# Designing a minibinder for a bacterial guanine-specific ribonuclease

The target is a bacterial guanine-specific ribonuclease with a cold-shock DNA-binding domain.

Target sequence: MAPSASSTKSAAADGTCDLSGLPPEADKTVELIQAGGPFPYPRNDGVVFGNYEGRLPKHERGYYHEYTVPTPGSKHRGKRRIVTGGAPQNDPPEYYYTGDHYESFCLIGGM

Starting binder: MRHILSLMQQMINELETGKVKEIDEDEVIQFARFARKVFEENGNPHAGEVEEFMRRLEAGELTREEIIEKLKKFLEILKKIILSQ

Structure prediction before any mutation:
């Protein structure tokens, strides 16, 4: 039975977020992950995410992969990413969102 | 901390062996941010060298070989700090 009163700010309060509360580009990024691409930043999207700062649960190298969530109007990749955890890479058990270039994450719920 | 050193070593090995063809700047910057934090917290004089490395990386001034060389140097210093316990 899930707690009915769990109301949290972004990732910091309970570590979860809903895809519907994220930028709409996050929906598109999830769709591309599940399709296996093609990705808007093919040199960067799908690469291993190292988790060197230890902000996500501890796992072996290759468990986490990262993908750009495009920021509209920006010529740069911006700060928004989805990091997947687990296998298979195109249907992973975990999706994390960061909007601040890996400084904080939320686990995307309902996936 | 030993787990993070292992992850860093594995990444360097992948770059050296060609398993990873292209260097992802975000991954290298995250590595460097961790190294700088540890160096600063331990008073290690190489923290400024890490800052300069990040600046040169973002400016496109480093070759693949130079990036790998610096990452290896930083990892060796990290190991000395972390594993000396």
């Amino acid at each position: 039975m899930a707690p009915s009163a769990s109301s949290t700010k972004s990732a910091a309060a309970d570590g979860t977020c809903d895809l519907s509360g994220l930028p709409p580009e996050a929906d598109k990024t999830v769709e591309l992950i599940q399709a296996g691409g093609p990705f808007p930043y093919p040199r960067n999207d799908g690469v291993v995410f190292g988790n060197y700062e230890g902000r996500l649960p501890k796992h072996e190298r290759g468990y986490y992969h990262e993908y750009t969530v495009p920021t509209p109007g920006s010529k740069h990749r911006g700060k928004r990413r989805i990091v997947t955890g687990g296998a298979p890479q195109n249907d992973p058990p975990e999706y994390y969102y960061t909007g601040d270039h890996y400084e904080s994450f939320c686990l995307i719920g309902g996936m | 901390m030993r787990h993070i050193l292992s992850l860093m070593q594995q990444m360097i090995n992948e770059l050296e062996t060609g398993k990873v063809k292209e260097i992802d700047e975000d991954e290298v910057i995250q590595f460097a941010r961790f190294a700088r934090k540890v160096f600063e917290e331990n008073g290690n004089p190489h923290a400024g060298e890490v800052e300069e490395f990040m600046r040169r990386l973002e400016a496109g001034e480093l070759t693949r070989e130079e990036i790998i060389e610096k990452l290896k140097k930083f990892l060796e210093i990290l190991k000395k700090i972390i594993l000396s316990q």

All structures and effects described here are computational predictions, judged at the binding interface rather than measured.

## Leu7Ala, Glu22Met and Phe31Glu

What happens with alanine in place of the binder's Leu7, methionine in place of Glu22 and glutamate in place of Phe31?

The variant is a far poorer predicted binder and cannot be placed reliably. Leu7 and Phe31 originally rest against target Tyr52, and Glu22 forms a salt bridge with target Arg43. Any of these mutations could be responsible.

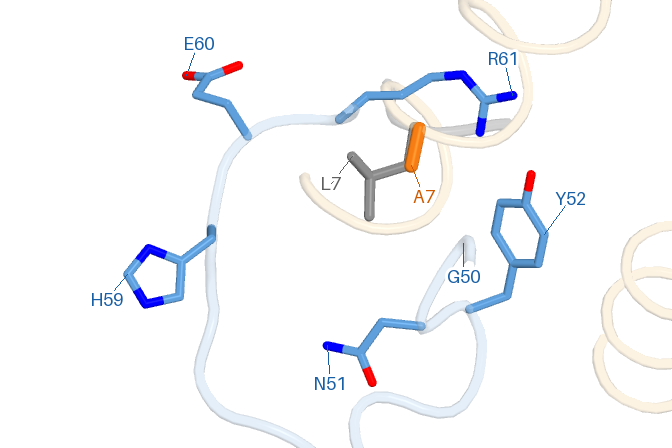
Leu7Ala, overlaid on the earlier pose near target Tyr52 and Arg61, with the old side chain gray, the new one orange and target residues blue. In every panel, a dashed line is a polar contact in that particular model; the text counts only contacts that most of the models share.

## Gln30His

How does histidine fare in place of Gln30?

It is predicted to be strongly deleterious, leaving the binding geometry uncertain. Gln30 lies against target Phe49 and Tyr102, where a rigid ring may fit less easily than a flexible amide.

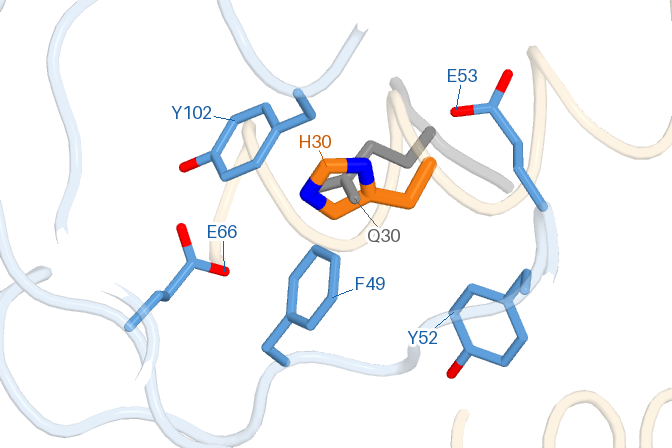
Gln30His near target Phe49 and Tyr102.

## Glu27Asp and Phe34Trp

What about aspartate in place of Glu27, with tryptophan in place of Phe34?

This is a poorer predicted binder, with no dependable placement. Both original residues touch target Tyr52; Glu27 also hydrogen-bonds to it and pairs with target Arg61. Shorter reach or added bulk could be the cause.

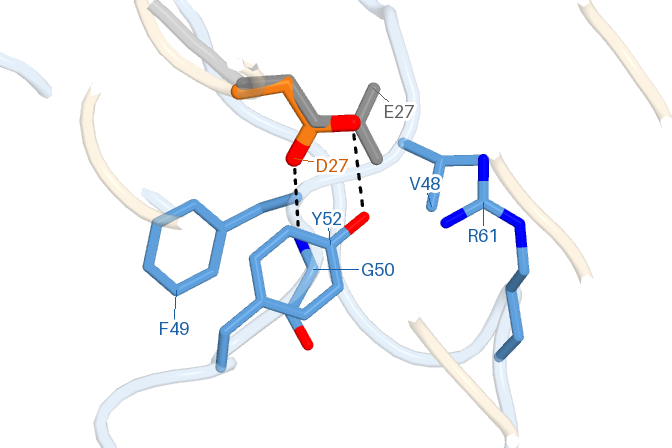
Glu27Asp near target Tyr52 and Arg61.

## Met11Gln

What does glutamine do in place of Met11?

The mutation is predicted to be deleterious, and the complex is unresolved. Met11 leans on target Tyr52 and Arg61, which may prefer a nonpolar neighbour to an amide.

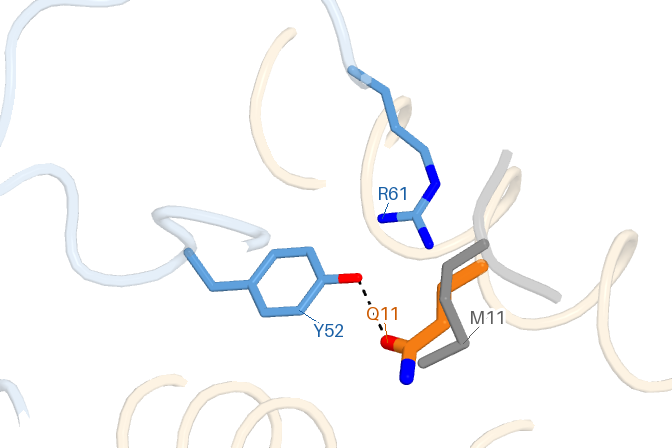
Met11Gln near target Tyr52 and Arg61.

## Leu7Phe

And phenylalanine in place of Leu7?

That gives a much poorer predicted binder whose position is unclear. Leucine fits against target Tyr52 and Arg61, and a ring may crowd that space.

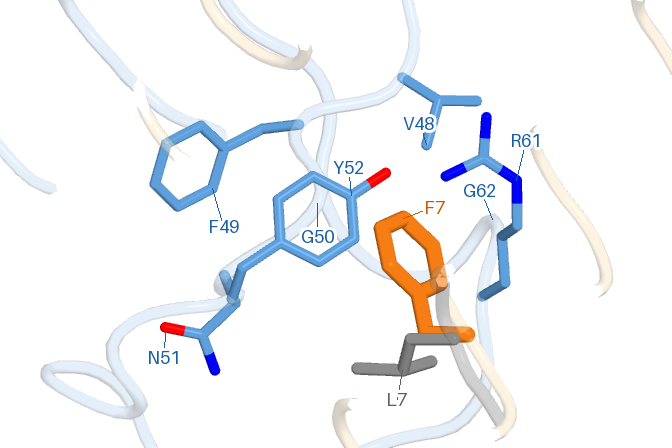
Leu7Phe, overlaid on the earlier pose near target Tyr52 and Arg61.

## Glu22Ala

What follows from alanine in place of Glu22?

The predicted effect is strongly deleterious, with no reliable complex. Alanine cannot make this loop residue's salt bridge to target Arg43, which may help steady the starting design.

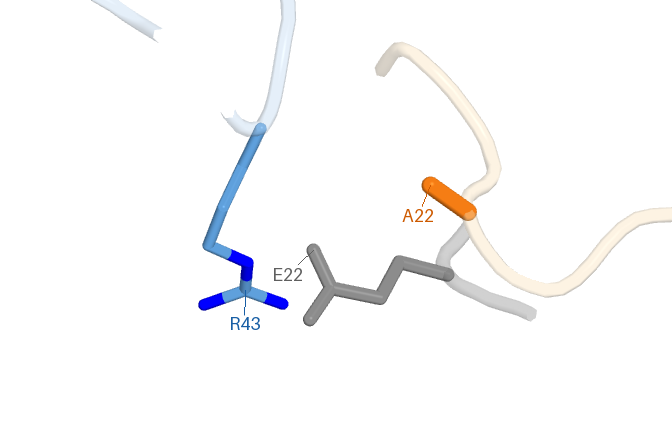
Glu22Ala near target Arg43.

## Ile4Leu, Glu22Asn and Arg33Lys

How do leucine in place of Ile4, asparagine in place of Glu22 and lysine in place of Arg33 work together?

They make a far poorer predicted binder, uncertainly placed. The original residues respectively touch target Tyr52, pair with target Arg43 and hydrogen-bond to target His101. Position 22 again loses its charge, though no mutation can be singled out.

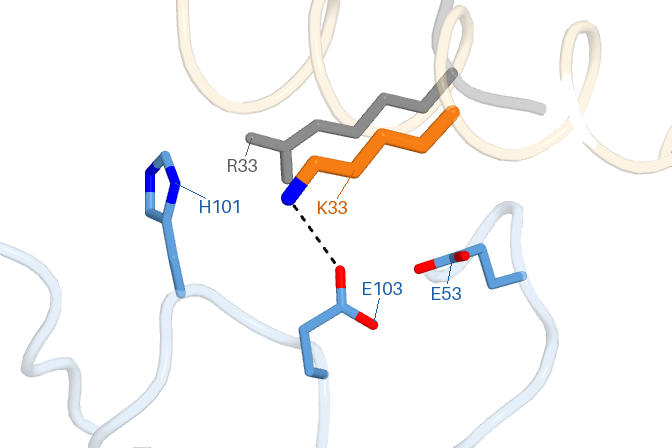
Arg33Lys near target Glu53, His101 and Glu103.

## Arg33Glu

What is the effect of glutamate in place of Arg33?

It is predicted to be deleterious, and no trustworthy arrangement emerges. Glutamate cannot donate a hydrogen bond to target His101 as arginine can, and nearby target Glu53 and Glu103 may repel it.

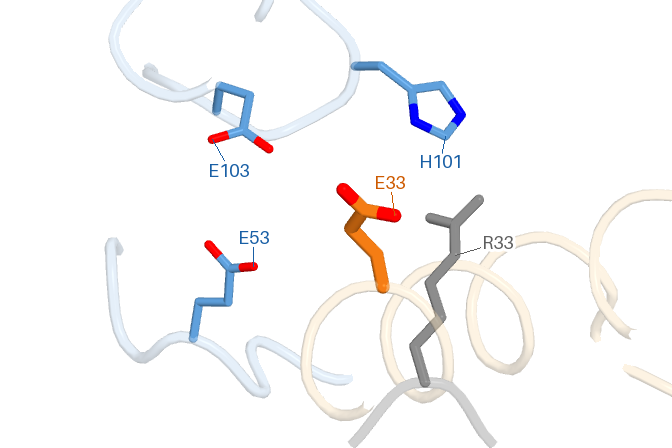
Arg33Glu near target Glu53, His101 and Glu103.

## Met8Ser

How does the binder respond to serine in place of Met8?

It becomes a much poorer predicted binder, without a settled position. Met8 reaches target Tyr52, and serine is probably too short to do so.

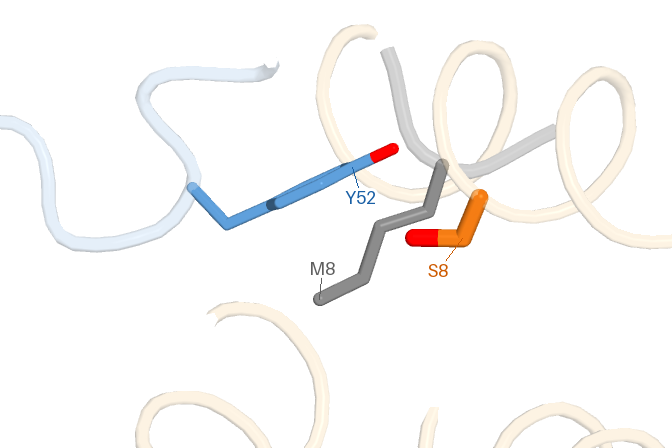
Met8Ser near target Tyr52.

## Leu7Tyr

What comes of tyrosine in place of Leu7?

This is predicted to be strongly deleterious, with the placement in doubt. As with phenylalanine, the space leucine fills beside target Tyr52 and Arg61 may be too tight for a ring.

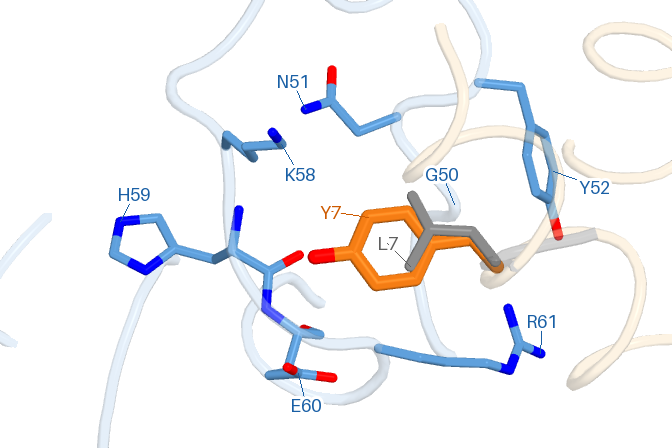
Leu7Tyr, overlaid on the earlier pose near target Tyr52 and Arg61.

## Gln30Leu and Arg33Ala

What if leucine stands in place of Gln30 and alanine in place of Arg33?

The result is a far poorer predicted binder with unclear geometry. Alanine cannot keep the hydrogen bond to target His101, while leucine changes the surface facing target Phe49 and Tyr102. Either could matter.

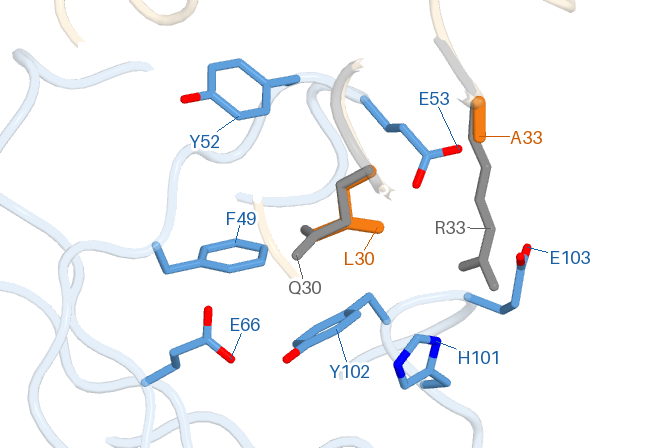
Gln30Leu and Arg33Ala, overlaid on the earlier pose near target Phe49, His101 and Tyr102.

## His3Leu, Met11Phe and Glu27Asp

How does the design do with leucine in place of His3, phenylalanine in place of Met11 and aspartate in place of Glu27?

The combination is predicted to be neutral, so the starting binder remains the working design. The binder shifts: positions 3 and 11 lose their hold, and Asp27 touches target Tyr52 without the former hydrogen bond or the salt bridge to target Arg61. New contacts may compensate, including binder Ile29 against target His101 and a hydrogen bond from binder Gln30 to the Tyr52 backbone.

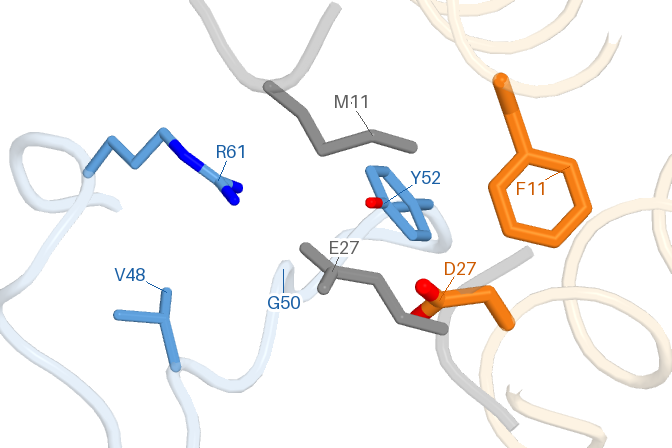
Glu27Asp and Met11Phe near target Tyr52 and Arg61.

## Asp24Asn

What does asparagine do in place of Asp24?

The mutation is predicted to be beneficial and enters the working design. Asp24 forms a salt bridge with target Arg77 but sits close to negatively charged target Glu66. Uncharged asparagine only grazes target Val47 and Glu66, suggesting that relief from repulsion outweighs the lost bridge.

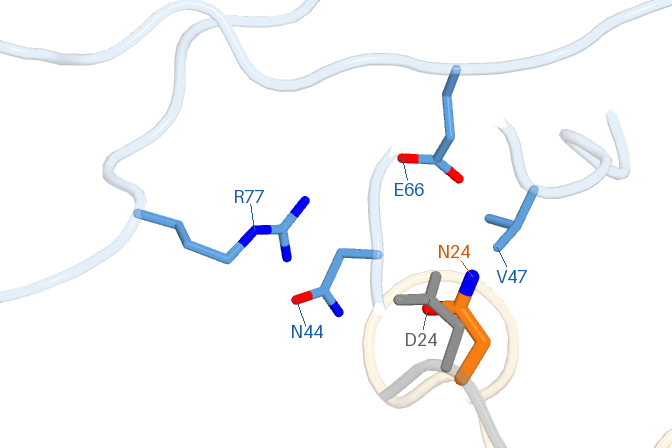
Asp24Asn near target Val47, Glu66 and Arg77.

## Leu7Gln and Ile29Val

What about glutamine in place of Leu7, with valine in place of Ile29?

This variant is a poorer predicted binder than the working design. Gln7 keeps contact with target Tyr52 and Arg61 and adds a hydrogen bond to the backbone of target His59, while binder Arg33 gains a salt bridge to target Glu53. Val29 loses only a faint touch on target His101, so the contacts do not readily explain the decline.

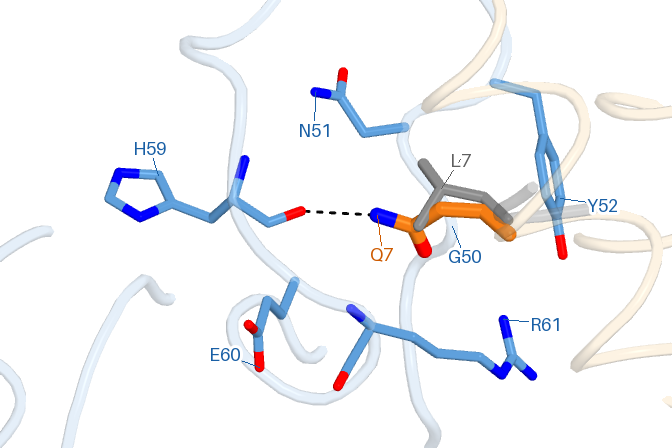
Leu7Gln near target Tyr52, His59 and Arg61.

## Asp26Met

How does methionine fare in place of Asp26?

It is predicted to be deleterious. Asp26 forms salt bridges with target Arg77 and Arg81 and hydrogen bonds with target His101 and Tyr102, whereas methionine merely brushes the site. Binder Met11 also loses target Tyr52. Like Asp24, Asp26 is near target Glu66, but its richer network apparently outweighs the repulsion.

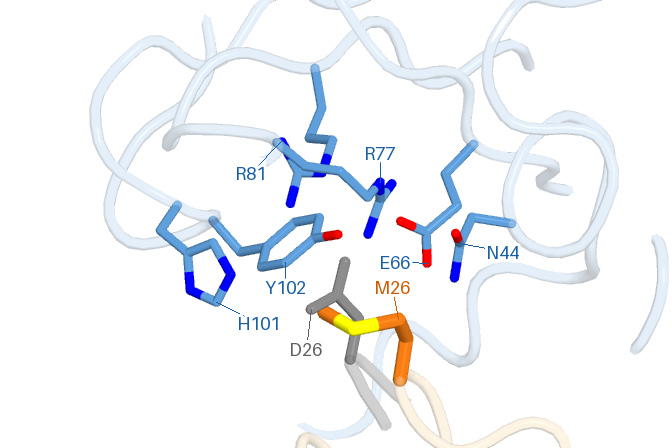
Asp26Met near target Glu66, Arg77, Arg81, His101 and Tyr102.

## Phe31Gln and Gly43Lys

What happens with glutamine in place of Phe31 and lysine in place of the binder's Gly43?

The pair yields a better predicted binder, and both mutations join the working design. Gln31 still rests on target Tyr52, and binder Glu27 gains a hydrogen bond to the backbone of target Gly50. Loop position 43 stays clear of the target with either residue, but the credit cannot be divided.

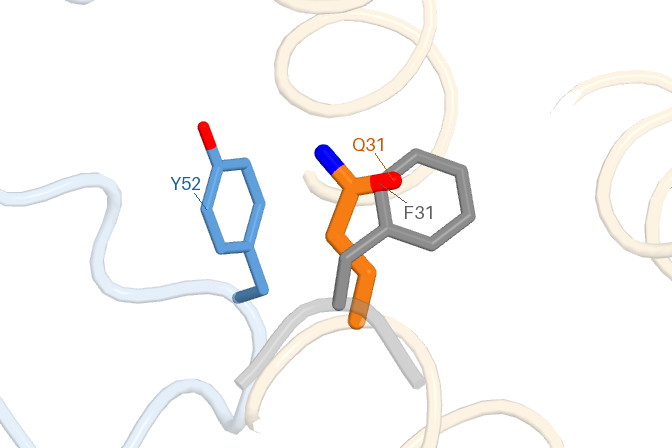
Phe31Gln near target Tyr52.

## Met1Asp

What is the effect of aspartate in place of Met1?

It is predicted to be strongly deleterious. Neither residue makes lasting contact with the target, so the interface offers no explanation.

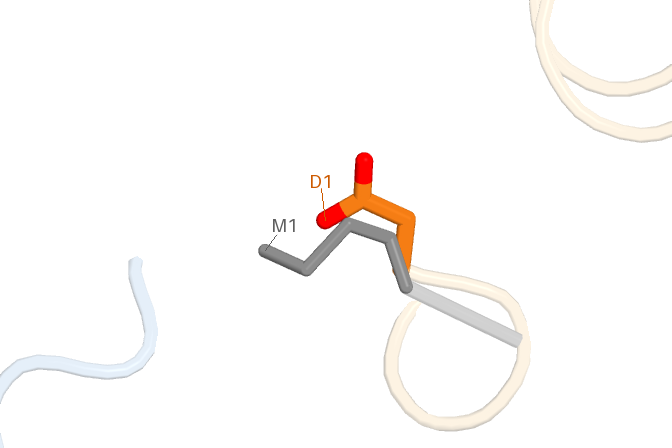
Met1Asp, with no target residue close enough to be drawn.

## Met8Gln, Met11Phe and Gln30Thr

How do glutamine in place of Met8, phenylalanine in place of Met11 and threonine in place of Gln30 work together?

They make a far better predicted binder, and all are carried forward. Gln8 keeps contact with target Tyr52, so reach may matter more there than nonpolar character. Phe11 lies against target Tyr52 and Arg61, and Thr30 trades target Phe49 for Glu53 while keeping Tyr102.

Binder Asp26, Glu27 and Phe34 also gain contact with target His101, Phe49 and Glu53, respectively. The second helix may be seating more snugly, though no single mutation can be credited.

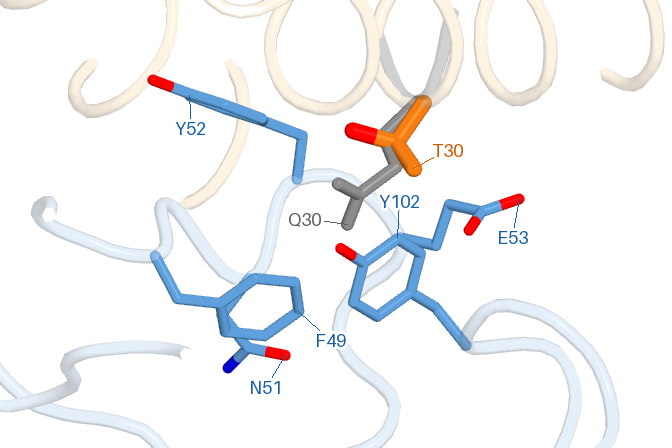
Gln30Thr near target Phe49, Glu53 and Tyr102.

## His3Ser, Glu27Met and Phe34Asn

What follows from serine in place of His3, methionine in place of Glu27 and asparagine in place of Phe34?

The variant is a much poorer predicted binder and cannot be positioned with confidence. In the working design, His3 touches target Lys58 and hydrogen-bonds to the His59 backbone, Glu27 hydrogen-bonds to target Gly50 and Tyr52, and Phe34 rests on target Glu53. Methionine is a weak substitute for a carboxylate, but any of the mutations could contribute.

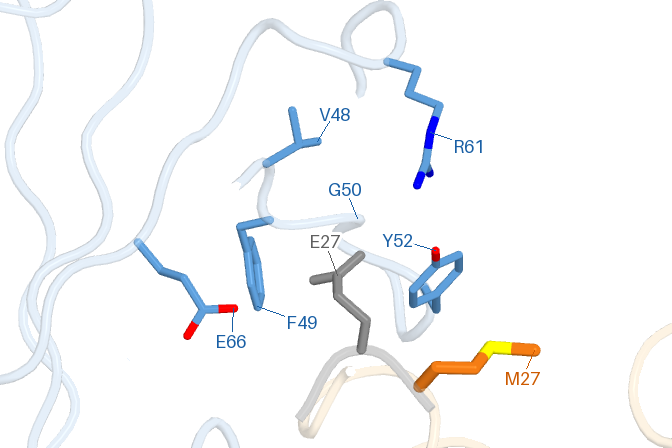
Glu27Met near target Phe49, Gly50 and Tyr52.

## The final design

The best design carries Met8Gln, Met11Phe, Asp24Asn, Gln30Thr, Phe31Gln and Gly43Lys. It is a far better predicted binder than the start, with a confidently modelled interface.

Final binder: MRHILSLQQQFINELETGKVKEINEDEVITQARFARKVFEENKNPHAGEVEEFMRRLEAGELTREEIIEKLKKFLEILKKIILSQ

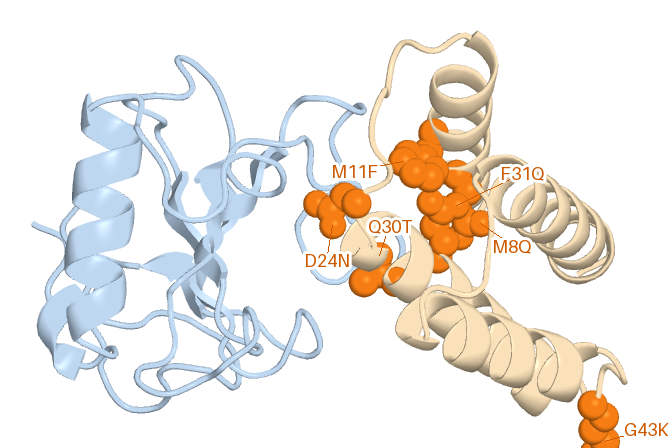
The final complex, with the target pale blue, the binder pale orange and side chains that differ from the start as orange spheres.

## What does this target want from a binder?

The predictions favor surrounding target Tyr52 with binder Ile4, Leu7, Gln8, Phe11, Glu27 and Gln31, while Leu7, Gln10, Phe11 and Glu14 engage target Arg61. Position 7 does best with leucine, position 8 with a side chain long enough to reach, and position 11 with a nonpolar one. Binder His3 adds a hydrogen bond to the target backbone.

On the second helix, they favor Asp26 facing target Arg77 and Arg81, Glu27 hydrogen-bonding to target Gly50 and Tyr52, and Arg33 meeting target Glu53, His101 and Glu103. Compact Thr30 and aromatic Phe34 rest on Glu53, although neither was tested in isolation. Position 24, near target Glu66, does better uncharged.

The predictions disfavor rings at position 7, serine at 8, glutamine at 11, histidine at 30, removal of the carboxylate at 26 and an acid at 33. They also caution against alanine at 22 and aspartate at 1, even though neither position contacts the target in the final model.